Researcher: The target is the sporulation protein YqfC, from unclassified Bacillota: MQREGSAVERERPSVAERLVHALDLPPEVLLNVPKTTLIGNVQVLVENHLGLLQYDPRAMRIRTARGELVITGAGLRIGSILPRELVVDGRIVHVELRR

The starting minibinder has 94 residues: SFNSVFNLLPNMGGGLEPTEEELVIQIRFIKLKQDLKAGEGSPEEIEKKRKELRELEPVYEAIIEKYEKSPDPDYELIEAMKKILEEVREYLNQ

Backbone model:
């Protein structure tokens, strides 16, 4: 943990964390939310996924607690494997959250 | 708005709760297939990946069977996993 000049701490809360607190929602709402991070047009990181519904170089469909995440493009591949993280590399054209 | 927060709630339609280990195995199985289809690496590297894929095949199939027996199966996910298993078997000349 980095401590240079810091008394602390936790990182700044995300927008979703602030909304959950402001609306007095149960904290498990955050634990089930898929988090999707698009890095340019070359990589999508998906946290808290529930498995892969479709994979091929033009489309990946990823099951989430809210339905599915659809990534379309070209040359799509799985980039790395982490316990709750799916990394998709390739040329990203479209990202859609579908129920 | 309040409606935006409701979109954050879990989808109550799916009952499947994969473990972290099951997700890693599922994704590793798919990635090995993709890497082998790309054909990169020395013959020795390729053979090591084929061997790992063969070793994971029964584990991956057991995960499918577990998901089929869950109280509220995600049949679309299960069918996608079965399709991947068939493609791997065809690749391995099963």
């Amino acid at each position: 943990m980095q401590r240079e000049g810091s008394a602390v701490e936790r990182e700044r809360p995300s927008v979703a964390e602030r909304l959950v607190h402001a609306l007095d929602l149960p904290p498990e709402v955050l634990l089930n939310v898929p988090k999707t991070t698009l890095i340019g047009n070359v990589q999508v990181l998906v946290e808290n996924h529930l498995g892969l519904l479709q994979y091929d170089p033009r489309a990946m469909r990823i099951r989430t607690a809210r339905g599915e995440l659809v990534i379309t493009g070209a040359g799509l591949r799985i980039g790395s494997i982490l316990p709750r993280e799916l990394v998709v590399d390739g040329r990203i054209v479209h990202v859609e959250l579908r129920r | 708005s309040f409606n935006s927060v409701f979109n954050l709630l879990p989808n109550m339609g799916g009952g499947l709760e994969p473990t972290e280990e099951e997700l890693v195995i599922q994704i590793r199985f798919i990635k090995l297939k993709q890497d082998l289809k790309a054909g990169e690496g020395s013959p020795e590297e390729i053979e090591k990946k084929r061997k790992e894929l063969r070793e994971l095949e029964p584990v991956y199939e057991a995960i499918i069977e577990k998901y089929e027996k869950s109280p509220d199966p995600d049949y679309e996910l299960i069918e996608a996993m079965k399709k991947i298993l068939e493609e791997v078997r065809e690749y391995l000349n099963q």

Where do they meet?

Modeller: The binder's second helix lies across target H49 to Y55 and R77 to L86. Its fourth helix covers target L53, near R61 and R63. All structures and binding effects here are computed estimates, untested by experiment. Numbered positions belong to the binder, and lettered residues to the target unless called the binder's.

Researcher: Take L to M at position 9, R to I at 28 and K to A at 33. The originals touch V29, I81 and, faintly, Y55. Is this variant predicted to bind better?

Modeller: No, worse. The isoleucine keeps I81, but positions 9 and 33 lose their contacts, and position 24 leaves I81. Thinner packing is the likely cost.

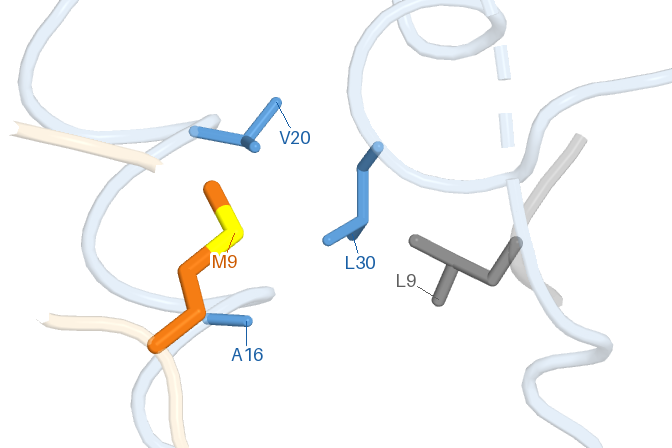
L to M at 9 near target A16, V20 and L30, with the old binder overlaid on the new pose (old side chain gray, new orange, target blue). Throughout, dashed lines are the polar contacts of just the one model drawn; the discussion ignores those that don't recur across predictions.

Researcher: Next is F to Y at position 6, L to E at 8 and Q to I at 34. Only the glutamine has lasting contacts, touching Y55 and R77 and hydrogen-bonding to the I78 backbone. Does predicted binding strengthen or weaken?

Modeller: It weakens. The binder repositions, and 27 and 30 lose L86 and I78 respectively. The isoleucine keeps Y55, but its side chain cannot hydrogen-bond, which may contribute.

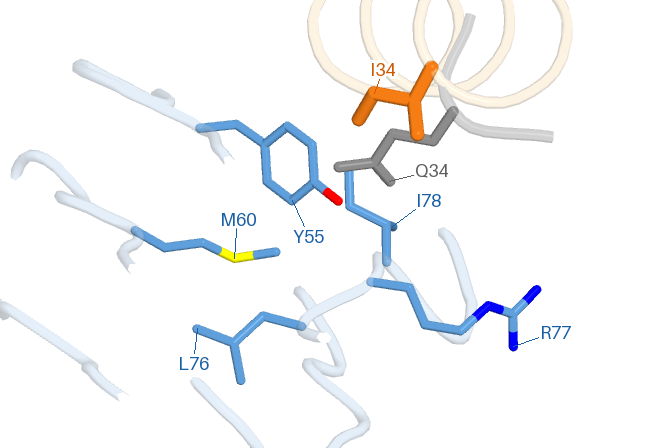
Q to I at 34, with target Y55, R77 and I78.

Researcher: Consider N to Y at position 11, L to M at 23 and I to V at 84. The leucine rests on H49 and L50, while 11 grazes A65 and 84 grazes Y55. Is predicted strength sacrificed?

Modeller: Yes. Methionine keeps both partners, but the faint contacts vanish, along with those from 18 to L50, 20 to P83 and 27 to L86. These scattered losses may add up.

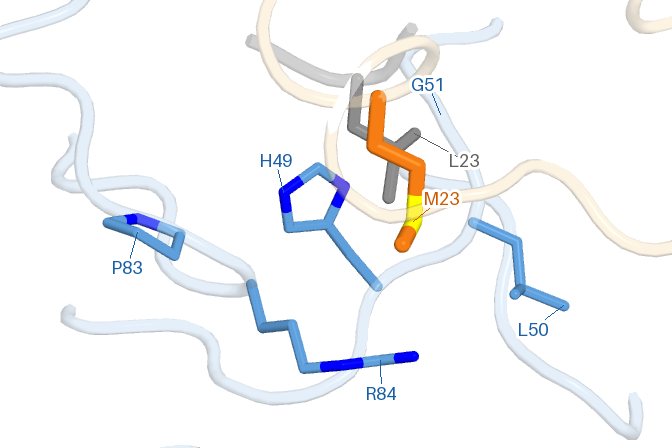
L to M at 23, with target H49, L50 and G51.

Researcher: Now L to I at position 8, I to V at 27 and D to E at 74. Position 8 is free, 27 touches H49, I78, I81 and L86, and 74 forms a salt bridge with R63. Is the prediction stronger, weaker or unchanged?

Modeller: Weaker. The shorter valine misses H49, and R63 loses its salt bridges to both 74 and 76, though 74 still touches it. Either loss could matter.

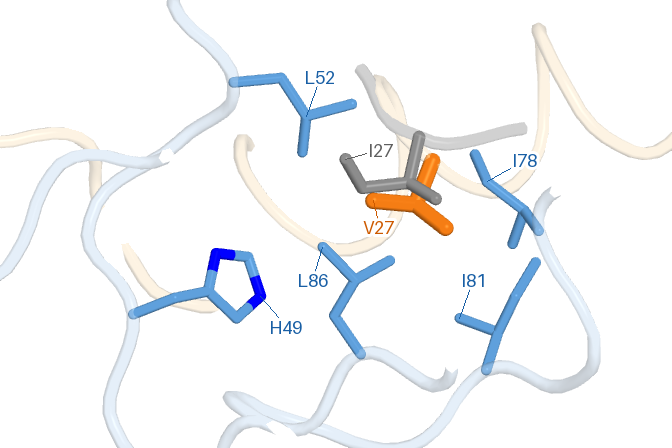
I to V at 27, with target H49, I78, I81 and L86.

Researcher: What happens with Q to F at position 26, I to N at 27 and K to Y at 33? The glutamine hydrogen-bonds to the L52 backbone, 27 sits in that largely hydrophobic cluster, and 33 brushes Y55.

Modeller: The predicted interaction loosens greatly, and no reliable pose emerges. Removing a hydrogen bond while putting a polar group among nonpolar ones is a plausible cause.

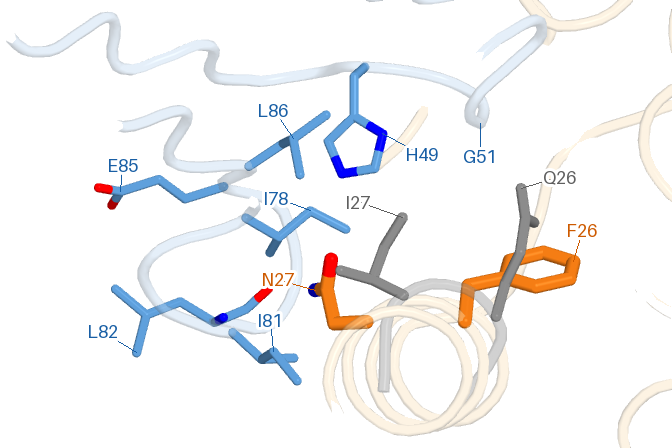
I to N at 27 and Q to F at 26, overlaid on the earlier pose near target H49, I78 and L86.

Researcher: Do D to S at position 35, A to L at 38 and E to G at 87 improve modelled binding? None of the originals holds a target contact.

Modeller: No, it is worse. The leucine skims R77 and position 40 gains a salt bridge to it, but 34 loses its hydrogen bond to I78. That loss, or glycine destabilizing the fourth helix, might be responsible.

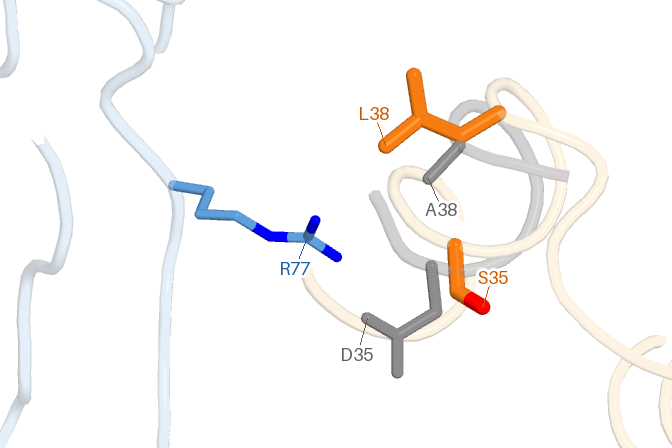
A to L at 38 and D to S at 35 near target R77, with the old binder overlaid on the new pose.

Researcher: Take N to F at position 11, E to F at 20 and K to E at 31. Position 11 grazes A65, and 20 touches P83 and pairs with R84. The lysine, near positive R77, touches I78 and I81 and hydrogen-bonds to the I78 backbone. Is binding expected to strengthen or weaken?

Modeller: To weaken sharply, with no dependable placement. Glutamate might seem suited to R77, but losing the lysine's packing could outweigh that. The three effects cannot be separated.

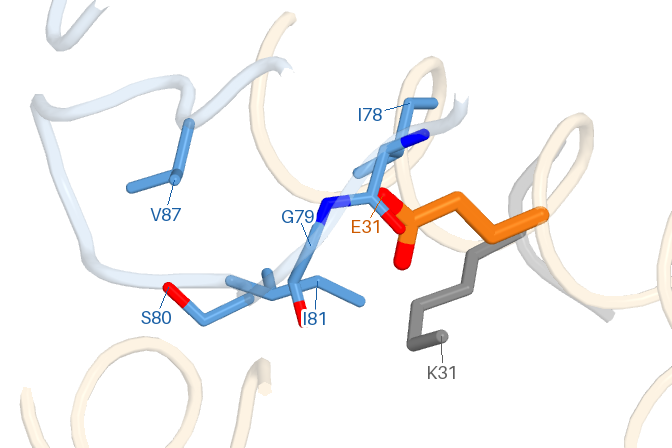
K to E at 31, overlaid on the earlier pose near target I78, G79 and I81.

Researcher: Next, L to P at position 9, V to Q at 24 and R to Y at 28. The leucine touches V29 and the others I81. Does this sacrifice predicted strength?

Modeller: No, it improves, and this variant becomes the current lead. Proline gives up V29, glutamine brushes L82, P83 and R84, and tyrosine grazes I81. The binder resettles: 31 gains G79 but loses its hydrogen bond, 20 leaves P83 and 27 leaves I81. These contacts don't readily explain the gain.

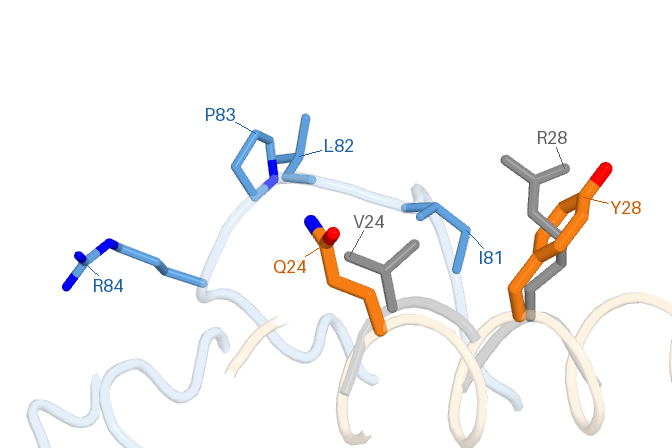
V to Q at 24 and R to Y at 28, with target I81 to R84.

Researcher: On that lead, classify I to Y at position 30, K to N at 31 and D to W at 74. The isoleucine touches L52, Y55 and I78, the lysine I78, G79 and I81, and the aspartate pairs with R63.

Modeller: A much weaker binder in the prediction, without a trustworthy pose. Tyrosine may crowd its site, and asparagine may lack the lysine's reach.

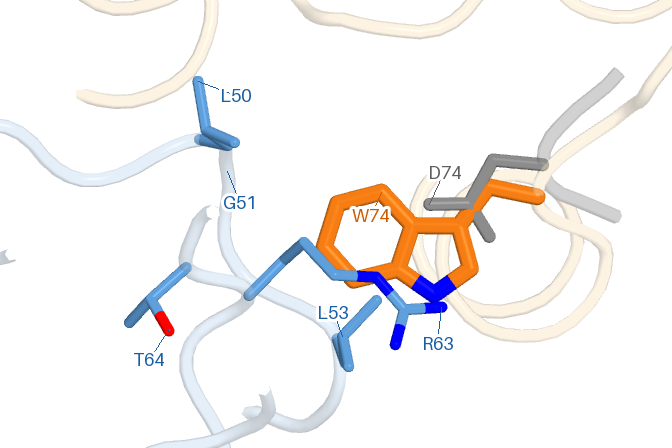
D to W at 74, overlaid on the earlier pose near target L53 and R63.

Researcher: What about Q to A at position 24, I to L at 25 and I to M at 27? Position 24 brushes L82 to R84, 25 is free, and 27 touches H49, I78 and L86.

Modeller: The modelled interaction loosens severely, leaving the pose uncertain. Position 27 may need isoleucine's shape, or 24 may need its polar reach.

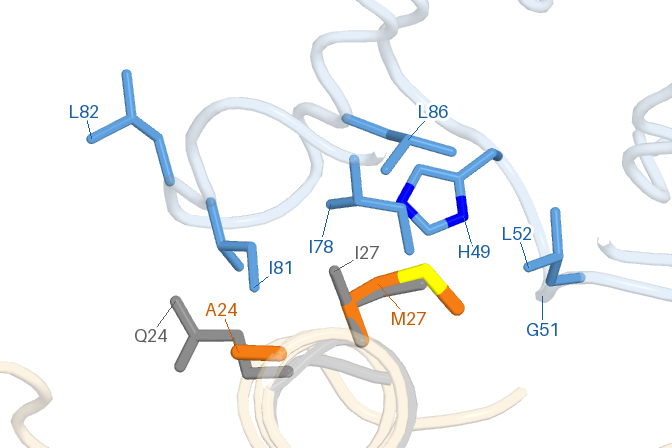
I to M at 27 and Q to A at 24, with target H49, I78, L82 and L86.

Researcher: Try L to Y at position 23, I to L at 27 and L to V at 77. Position 23 covers H49 and L50, 27 has the same partners as before, and 77 covers G51 and L53. Is predicted binding better?

Modeller: No, far worse, with no convincing complex. Even leucine, an isomer of isoleucine, branches differently and might fit poorly at 27, though the other mutations could be responsible.

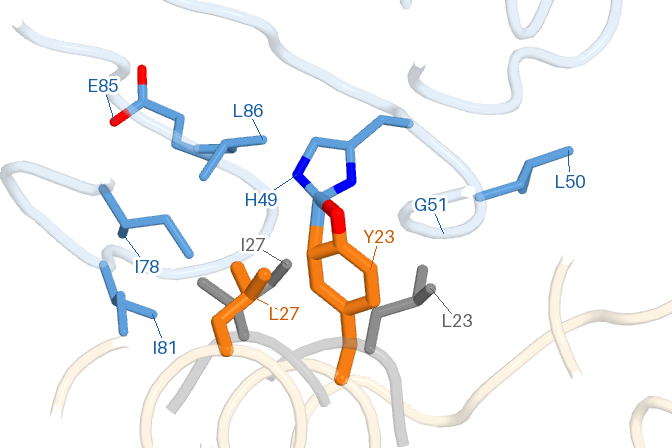
I to L at 27 and L to Y at 23, with target H49, L50, I78 and L86.

Researcher: Now N to E at position 11, E to R at 20 and again L to V at 77. Position 11 is free, 20 pairs with R84, and 77 touches G51 and L53. Is binding predicted to strengthen or weaken?

Modeller: Neither; it stays about the same, and the current lead stands. Arginine hydrogen-bonds to N48, valine touches L53 and R63, and 24 gains hydrogen bonds to H49 and the L82 backbone. The R84 salt bridge therefore seems replaceable, and the previous drop more likely involves 23 or 27.

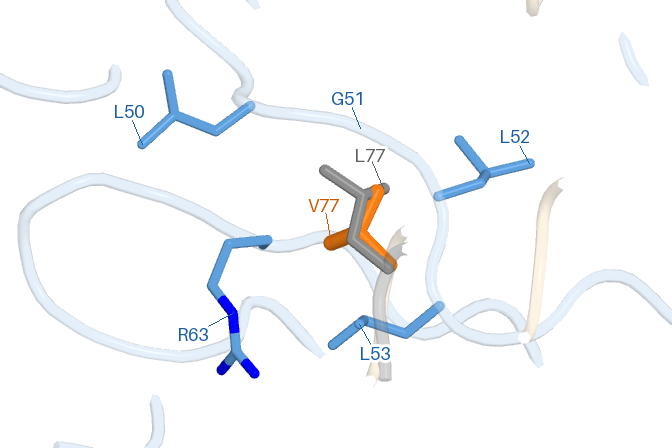
L to V at 77, with target G51, L53 and R63.

Researcher: Suppose L to Y at position 23, Q to Y at 34 and L to Y at 77. The leucines cover H49 and L50, and G51 and L53. The glutamine touches R77 and hydrogen-bonds to Y55 and the I78 backbone. Is expected strength sacrificed?

Modeller: Yes, heavily, and the docking is unresolved. Three bulky rings may overcrowd the interface while disrupting the glutamine's bonds.

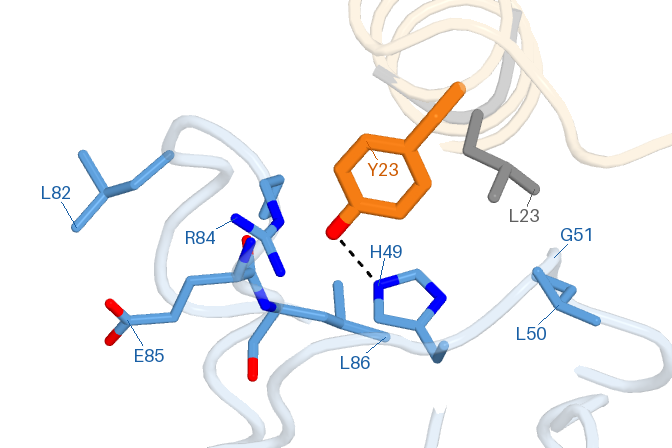
L to Y at 23, with target H49, L50 and G51.

Researcher: Take E to I at position 20, L to F at 23 and D to R at 74. The acids pair with R84 and R63 respectively, and the leucine touches H49 and L50. Stronger, weaker or unchanged?

Modeller: Much stronger in the prediction, making this the current lead. Isoleucine lies against R84, and phenylalanine extends its cover to G51. The binder moves, so that 6 reaches I81 and P83 and 21 pairs with R84, while 30 leaves L52 and 31 moves away from R77. Broader nonpolar contact may outweigh placing arginine near the like-charged R63, though no mutation is isolated.

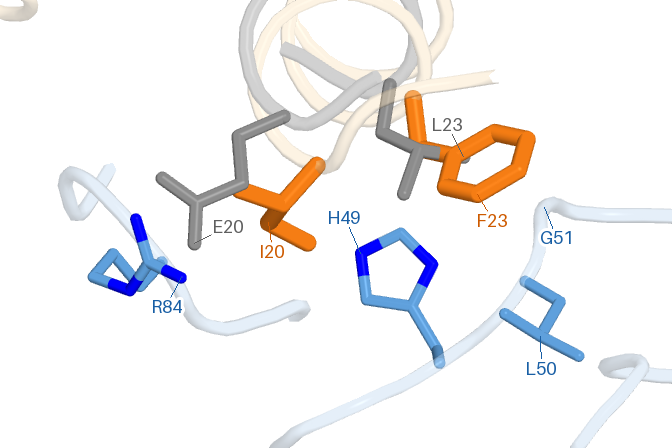
L to F at 23 and E to I at 20, with target H49, L50, G51 and R84.

Researcher: From there, what comes of I to L at position 30, Q to N at 34 and L to I at 77? Position 30 touches Y55 and I78, 34 hydrogen-bonds to both, and 77 covers G51 and L53.

Modeller: The predicted interaction loosens drastically, and no pose is credible. Asparagine may be too short for those bonds, and altered branching may spoil the packing.

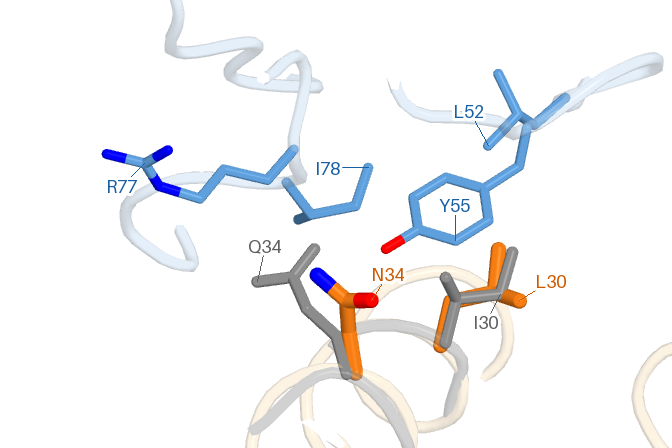
Q to N at 34 and I to L at 30, overlaid on the earlier pose near target Y55, R77 and I78.

Researcher: Does modelled binding improve with F to Y at position 6, F to Q at 23 and K to R at 31? These touch I81 to P83, H49 to G51, and I78 and I81, respectively.

Modeller: No, it is far worse. Glutamine and arginine keep those partners and add backbone hydrogen bonds to G51 and G79, and 17 pairs with R63. But in the altered pose, 6 disengages and 21 loses R84. The new polar bonds apparently cannot make up for these losses and the missing ring at 23.

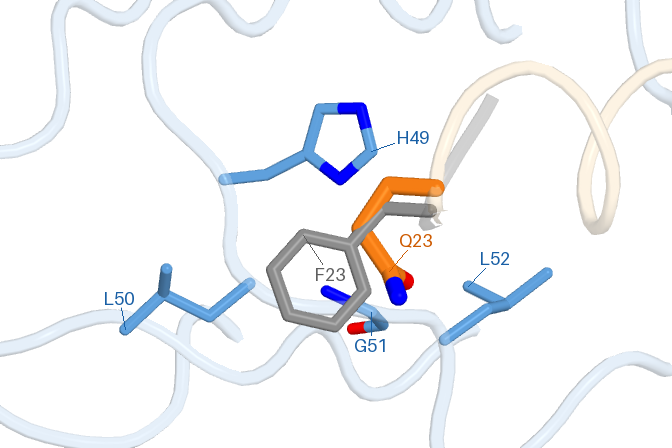
F to Q at 23 near target H49 to L52, with the old binder overlaid on the new pose.

Researcher: Consider I to Q at position 20, Q to E at 24 and Q to I at 26. Position 20 touches R84, 24 hydrogen-bonds to H49 and the L82 and E85 backbones, and 26 to the L52 backbone. Is binding predicted to strengthen or weaken?

Modeller: To weaken greatly, with no well-defined pose. Neither glutamate nor isoleucine offers the amide's hydrogen-bond donor, a likely problem against backbone carbonyls.

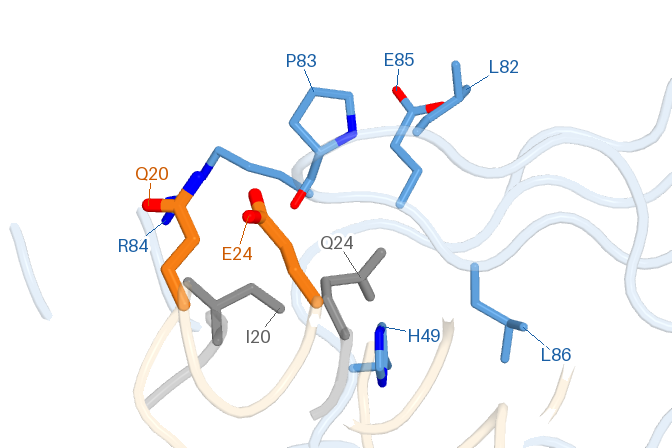
Q to E at 24 and I to Q at 20, overlaid on the earlier pose near target H49, L82, R84 and E85.

Researcher: Which design is best overall?

Modeller: The current lead, carrying the binder's P9, I20, F23, Q24, Y28 and R74. It is predicted to bind far better than the start, with a confidently modelled interface: SFNSVFNLPPNMGGGLEPTIEEFQIQIYFIKLKQDLKAGEGSPEEIEKKRKELRELEPVYEAIIEKYEKSPDPRYELIEAMKKILEEVREYLNQ

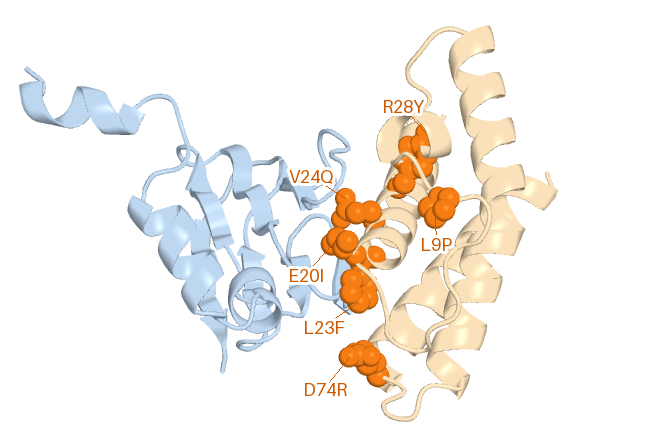
The final complex, target pale blue and binder pale orange, with changed side chains as orange spheres.

Researcher: What does this target want from a binder?

Modeller: The predictions favor a close-fitting nonpolar surface: phenylalanine at 23 over H49 to G51, isoleucines at 27 and 30 against I78, phenylalanine at 6 on I81 to P83, and an aliphatic residue at 77 on L53. Lysine at 31 adds packing. Glutamines at 24, 26 and 34 supply hydrogen bonds to the target's backbone, and glutamates at 21 and 76 pair with R84 and R61, while acids at 20 and 74 appear dispensable.

The predictions discourage replacing those glutamines, reshaping 27 or 30, or putting tyrosine or glutamine at 23. Because mutations always come in groups, each single-position preference remains an inference.